The starting design is a nanobody that sits against a helix of Alba, a DNA/RNA-binding protein from Ignicoccus. Both chains are numbered sequentially, with no antibody numbering scheme.

Target: MTKEVIVVRDKPVSEYVLNAVVAFNSGAEEVEIVGRGRYISKAVVVFNRLRERLEETLKVVNVEIGSEESRRGRPVAYIKIRVTQGL

Starting nanobody: QVQLQESGGGLVQAGGSLRLSCAASGQTFNLIDMGWFRQAPGKEREFVALIVLRRGRTYYADSVQGRFTISRDNAETTVYLQMNSLKPEDTAVYYCAAYVRRPGPSFGYERYWGQGTQVTVSS

The predicted pose of the binder on its target:
């Protein structure tokens, strides 16, 4: 199963949304929108904007929230929103 | 490799119309999407419109929805941007973009840019 992972950071929301659309158009079966730390809320914004553009064809496969260890050994909160595009 | 040739830019008065064209050439057999971006002075390049070449589905930035229409030729290697009800805020260099499926077993694409065409909307 092909999956594109989009890690949300400082680029504009519209660019992440476009990247998700292009990924689906080029054959990705799923897109995973990832936000860590201060980027969690922005990842949700990217997801909401993507949902607005794809409407009923976008389906949420899974939403995972949690913490993972950073390279510096500290826990970092995250969200991972995994979506697919229906027929 | 894919080469993109834009045309159709120019000076137009507010409320007017302009039609941009972008022709793709080279290795176009894996061409998936084409679209338009624009960059005004002092601003970042922003998305304008995208068309899925084989299926014709279109996507627009909110700022141009209802005023701009992207379309394609029958050969699916040329796209057009019909720009109606132009505003001074639409003044920018307009860049054609093409998305080509990367060969191989993995998912992926390459993005190619044109050289840009100036659109100036006077009040």
């Amino acid at each position: 199963m092909t999956k594109e992972v989009i890690v949300v950071r400082d680029k504009p929301v519209s660019e992440y949304v476009l990247n998700a659309v292009v990924a689906f158009n080029s054959g990705a079966e799923e897109v995973e929108i990832v936000g860590r730390g201060r980027y969690i809320s922005k990842a949700v914004v990217v997801f909401n904007r993507l949902r607005e553009r794809l409407e009923e064809t976008l389906k949420v496969v899974n939403v995972e929230i949690g913490s993972e260890e950073s390279r510096r050994g500290r826990p970092v909160a995250y969200i991972k929103i995994r979506v697919t595009q229906g027929l | 490799q894919v080469q993109l040739q834009e045309s159709g830019g120019g000076l137009v008065q507010a409320g007017g119309s302009l039609r941009l064209s972008c022709a793709a050439s080279g290795q176009t057999f894996n061409l998936i999407d084409m679209g338009w971006f624009r960059q005004a002075p002092g601003k970042e390049r922003e998305f304008v419109a995208l068309i899925v070449l084989r299926r014709g589905r279109t996507y627009y930035a909110d700022s141009v929805q209802g005023r701009f229409t992207i379309s394609r030729d029958n050969a699916e290697t040329t796209v057009y941007l019909q720009m109606n009800s132009l505003k001074p805020e639409d003044t920018a260099v307009y860049y054609c973009a093409a998305y080509v499926r990367r060969p191989g077993p993995s998912f992926g694409y390459e993005r190619y840019w044109g050289q840009g065409t100036q659109v100036t909307v006077s009040s």

The binder's framework residues Phe37 and Phe47, with Leu50 of CDR2, gather around target Leu18. CDR1 meets target Asn25 and Ser26, while CDR3 covers Val22 and reaches Thr2, Glu4 and Ala28. All structures and outcomes here are computed, not measured. Each design is compared with the template, the best one so far, initially this nanobody.

With R55E in CDR2, the complex is predicted to form less readily. Binder Arg55 has no stable contact, and the glutamate variant cannot be placed reliably, so the contacts don't explain the cost of reversing this charge.

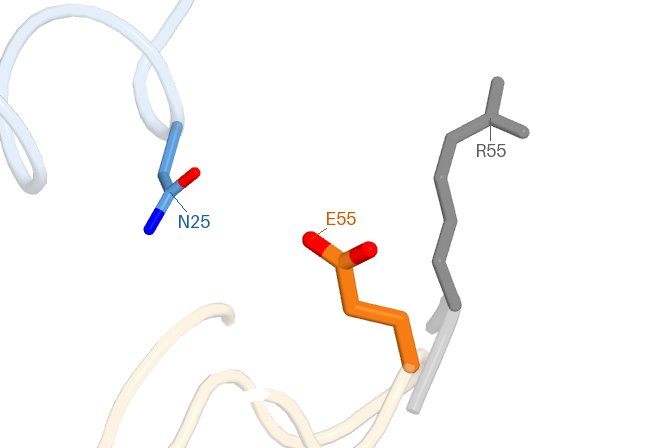
R55E near target Asn25, with the old side chain gray, the new one orange and target residues blue. Here and below, any dashes link polar atoms that lie close in one sampled model; the text goes by what most predictions agree on, which may be fewer bonds.

The predicted interface for F107Q in CDR3 is worse than the template's. The phenylalanine lies against target Thr2, Glu4 and Ala28, and with glutamine the binding mode becomes uncertain. A flexible polar side chain probably replaces the flat ring poorly.

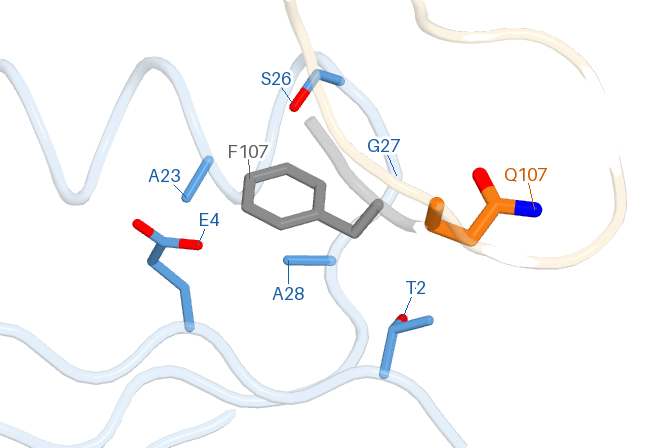
F107Q with target Thr2, Glu4 and Ala28.

Taken alone, Y99I in CDR3 is predicted to bind less tightly. Tyrosine rests on target Val22, whereas isoleucine yields no dependable pose. Hydrophobicity without an aromatic ring's reach may be insufficient here.

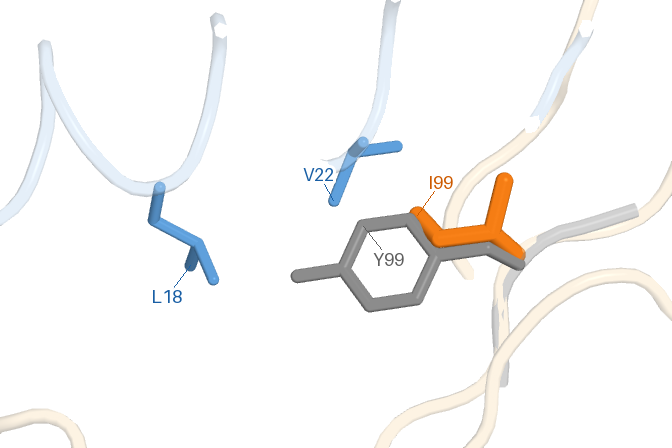
Y99I, laid onto the earlier pose, with target Leu18 and Val22.

For D33V in CDR1, the model expects binding to hold. Aspartate hydrogen-bonds to target Asn25, which valine only grazes. Binder Val52 now leans on Asn25, perhaps compensating. The template stays.

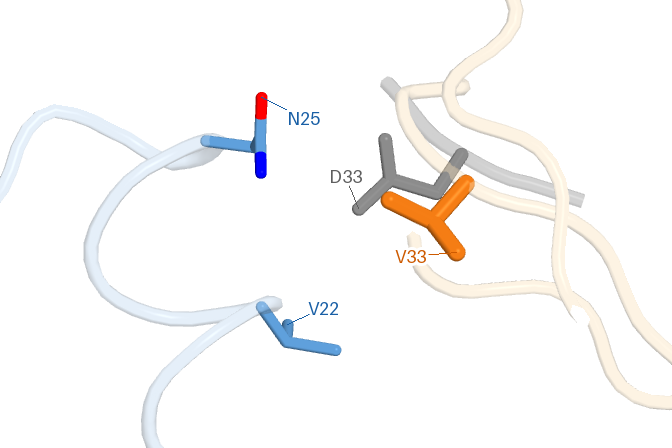
D33V with target Val22 and Asn25.

I32Y, next door, seems to hurt predicted binding. Isoleucine fits against target Asn25 and Ser26, while the tyrosine variant has no clear placement. The rigid ring may be awkward at this end of the helix.

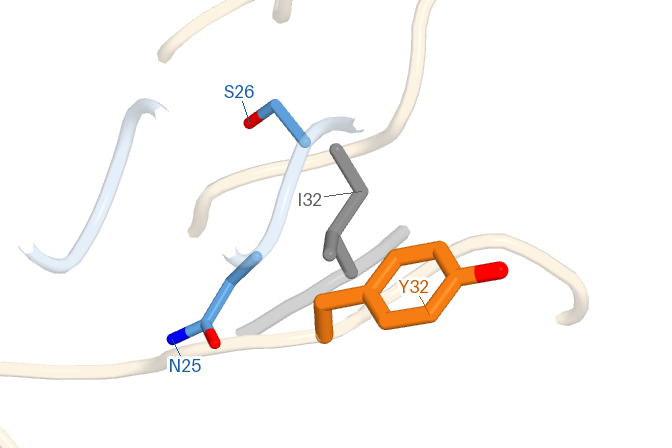
I32Y with target Asn25 and Ser26.

If the binder takes F107M, the modelled complex forms less readily. Methionine, like glutamine, gives no trustworthy pose, suggesting that the patch around target Thr2, Glu4 and Ala28 prefers a ring even to a nonpolar chain.

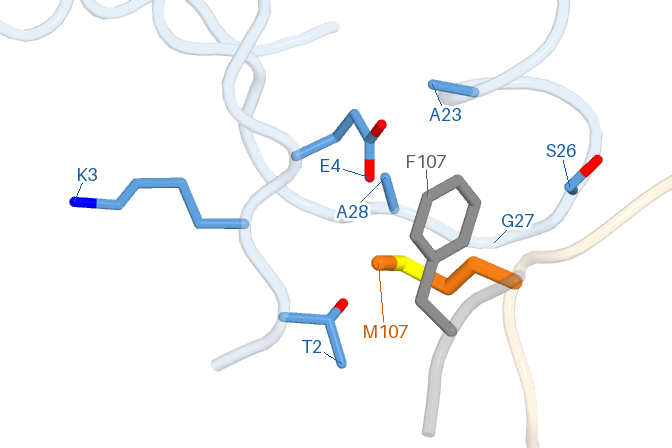
F107M with target Thr2, Glu4 and Ala28.

Combining D33V, R57F and Y59D gives a better predicted interface and a new template. The pose shifts, and binder Val33 meets target Val22. Arg57 only skimmed the target, but Phe57 lies against Val21, Arg53 and Leu54. Asp59 trades tyrosine's contacts with Val21 and Leu54 for salt bridges to Arg49 and Arg53. Binder Phe47 also gains a backbone hydrogen bond to target Glu15, and Tyr99 reaches Leu18.

CDR2 now offers an acid to the target's arginines and a nonpolar group to the hydrophobic surface beside them. That is plausible chemistry, but no single mutation can take the credit, and D33V alone was neutral.

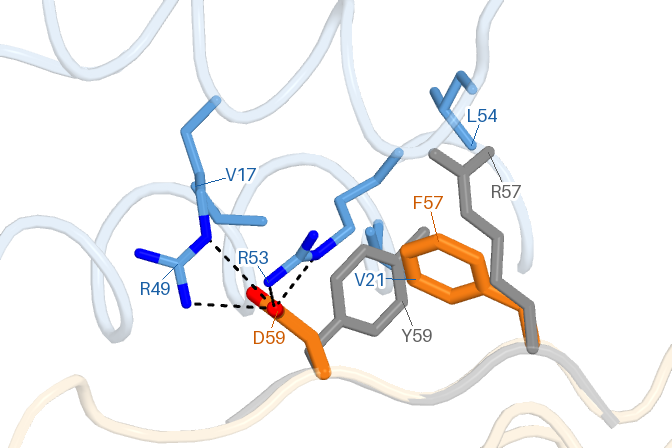
Y59D and R57F, with the old binder laid onto the new pose, beside target Val21, Arg49, Arg53 and Leu54.

On its own, Y99W is predicted to bind more tightly and is carried forward. Tryptophan touches the same target Leu18 and Val22 as tyrosine, presumably covering them more fully, which fits the earlier isoleucine result. Binder Val52 also contacts target Asn25, and Arg101 hydrogen-bonds to the Ser26 backbone.

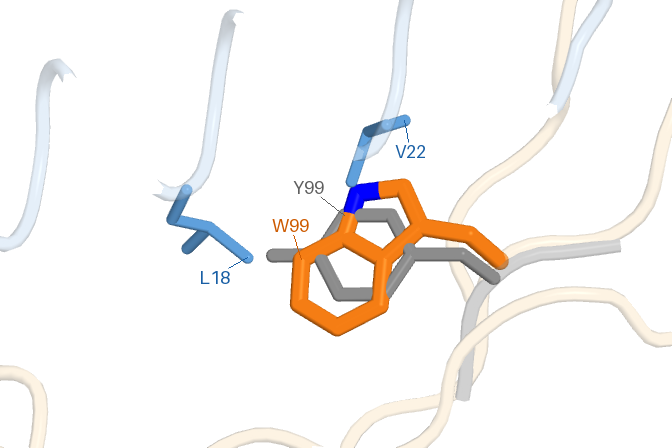
Y99W with target Leu18 and Val22.

For V52N in CDR2, the model expects binding to fall sharply. Valine sits against target Asn25, and asparagine leaves the pose unresolved. Although two amides could hydrogen-bond, this spot may need a compact nonpolar group.

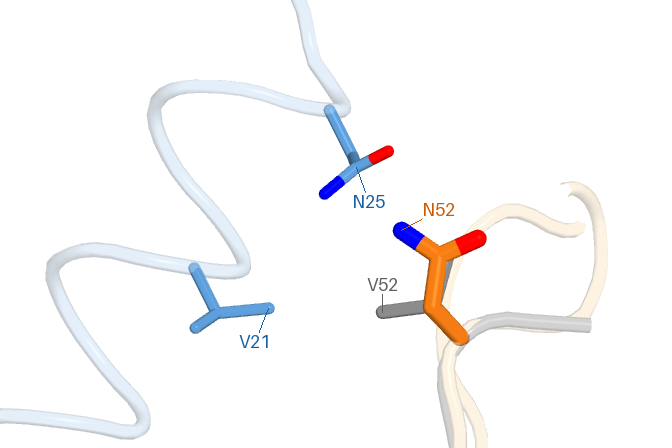
V52N, laid onto the earlier pose, with target Val21 and Asn25.

Y109D in CDR3 seems to hurt predicted binding badly. Tyrosine covers target Val22 and Ser26, whereas aspartate pairs with Lys11 in a shifted pose. Binder Arg111 gains a salt bridge to target Glu15, but Ile32 loses its contact with Asn25 and Phe57 with Arg53. The new charge pairs apparently cannot repay the lost packing.

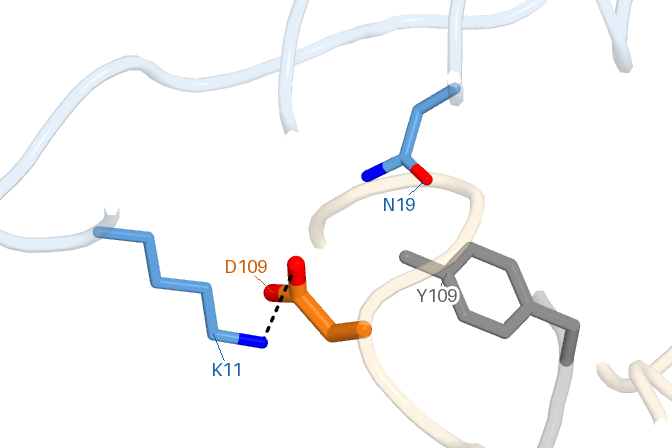
Y109D, with the old binder laid onto the new pose, beside target Lys11 and Asn19.

With L50P, F107L and Y109R together, the complex is predicted to form far less readily. Pro50 still touches target Leu18, and Arg109 keeps Val22 and Ser26 while adding a salt bridge to Glu4. Leu107 retains Gly27 and Ala28 but loses Glu4, Ala23 and Ser26. That smaller footprint, or proline distorting its strand, could be responsible, but the effects are not separable.

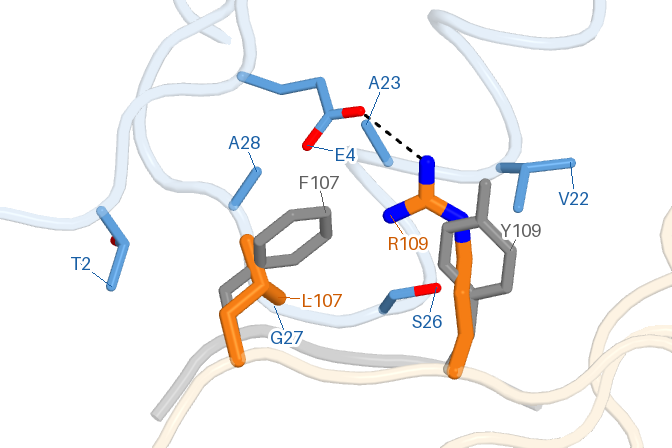
F107L and Y109R with target Glu4, Val22, Ser26 and Ala28.

The predicted interface for V52A, R55D and Y109D is far worse than the template's. Ala52 gives up target Asn25, and Asp55 loses arginine's faint touch on Gln85. Asp109 again leaves Val22 and Ser26 for Lys11 as the pose moves. Y109D alone already carried a large penalty, so this says little about its companions.

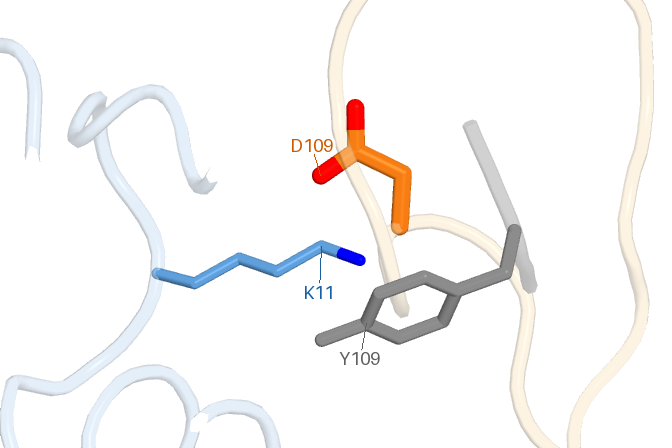
Y109D, with the old binder laid onto the new pose, beside target Lys11.

By itself, F57L is predicted to bind more tightly and becomes the template. Leucine keeps target Arg53 and Leu54 but releases Val21. The binder's Val52 contact with Asn25 and Arg101 hydrogen bond fade, while Asp59's salt bridge to Arg49 is re-established. A smaller side chain may let that charge pair settle.

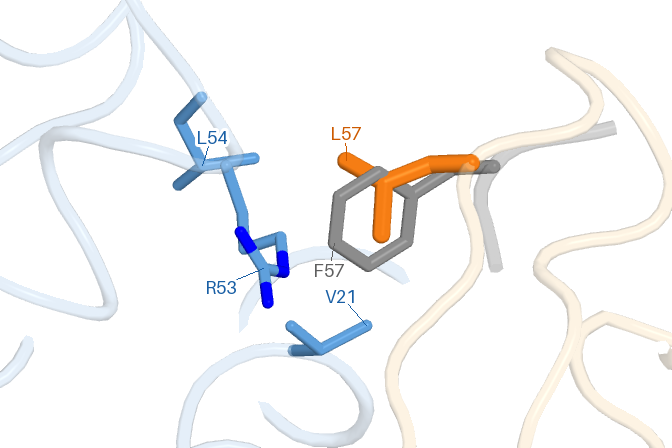
F57L with target Val21, Arg53 and Leu54.

For V52I, the model expects a steep fall in binding. Valine only brushes target Val21 and Asn25, and isoleucine presses on both, yet binder Asp59 loses its bridge to Arg49. The extra carbon may wedge CDR2 out of position, so more contact need not mean a better fit.

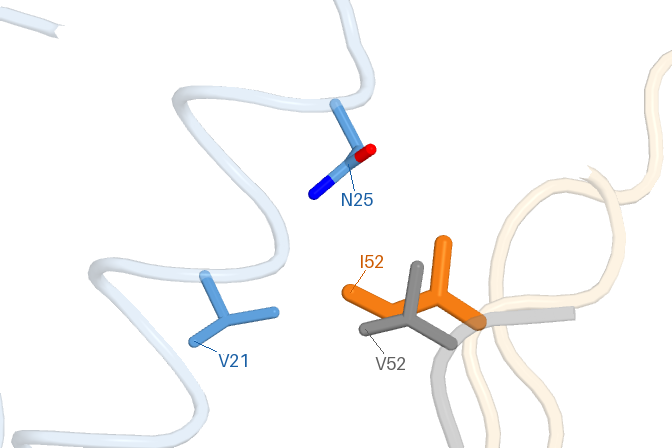
V52I with target Val21 and Asn25.

L50M seems to help predicted binding, and it joins the template. Leucine contacts target Leu18, and methionine keeps that while reaching Val21. Its unbranched, flexible chain probably follows this hydrophobic surface better.

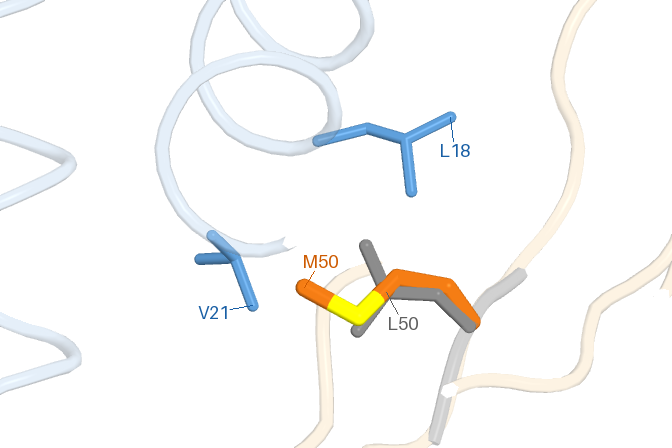
L50M with target Leu18 and Val21.

Given I32R, T58V and Y109W, the modelled complex forms about as readily, so the template stays. Arg32 loses target Ser26 but hydrogen-bonds to the Asn25 backbone. Trp109 adds Glu4 and Ala23 to tyrosine's contacts, while position 58 loses its backbone hydrogen bond to Arg53. Gains and losses may cancel.

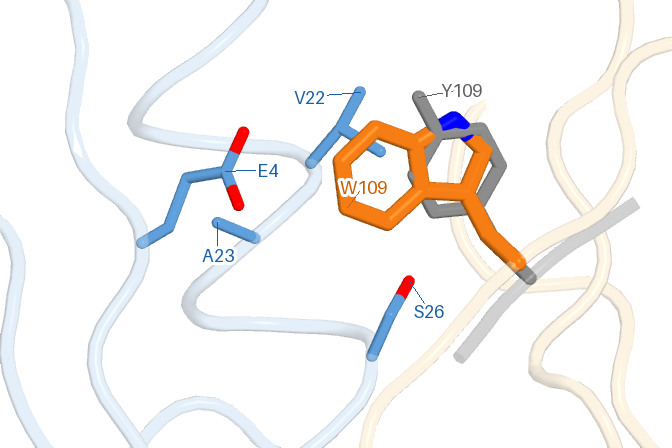
Y109W with target Glu4, Val22, Ala23 and Ser26.

The predicted interface for G108S in CDR3 is about equal to the template's. Glycine makes a backbone-to-backbone hydrogen bond with target Ser26, which serine scarcely touches. Binder Phe107 picks up target Lys3, possibly offsetting this. The mutation is not kept.

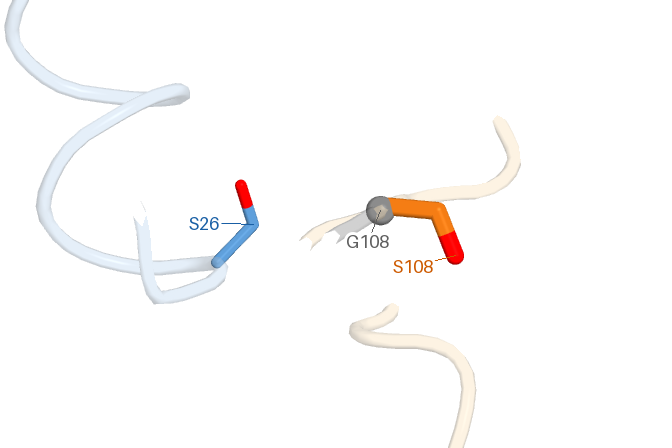
G108S with target Ser26.

Taken alone, M50W is predicted to bind far less tightly. Tryptophan touches target Leu18 and Val21 as methionine does, but binder Phe47 loses Leu18 and Leu57 loses Leu54. The bulky ring likely props its neighbours off the surface.

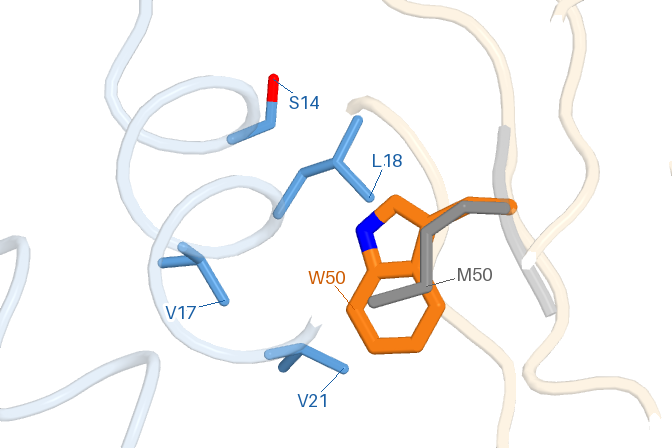
M50W with target Leu18 and Val21.

The best design overall carries D33V, L50M, R57L, Y59D and Y99W. It is predicted to bind far better than the starting nanobody, with a confidently modelled interface.

Final nanobody: QVQLQESGGGLVQAGGSLRLSCAASGQTFNLIVMGWFRQAPGKEREFVAMIVLRRGLTDYADSVQGRFTISRDNAETTVYLQMNSLKPEDTAVYYCAAWVRRPGPSFGYERYWGQGTQVTVSS

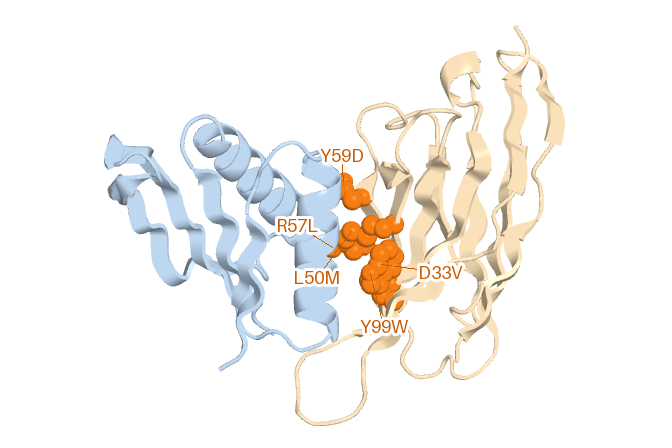
The final complex, with the target pale blue, the binder pale orange and side chains that differ from the start as orange spheres.

For this target, the predictions favor well-fitted nonpolar cover over its Leu18, Val21 and Val22. In the binder, that means Phe37 and Phe47, a flexible methionine at 50, a large aromatic at 99 and Val33 alongside. Near target Ser26, they favor keeping binder Ile32, Phe107 and an aromatic at 109. At target Arg49, Arg53 and Leu54, they favor a modest hydrophobe at binder 57 and an acid at 59, with framework Asp62 also pairing with Arg49.

They argue against tryptophan at binder 50, tyrosine at 32, glutamate at 55, and replacing Val52 with something larger or polar. Above all, avoid giving up the rings at 99, 107 and 109, even when the replacement offers a new salt bridge.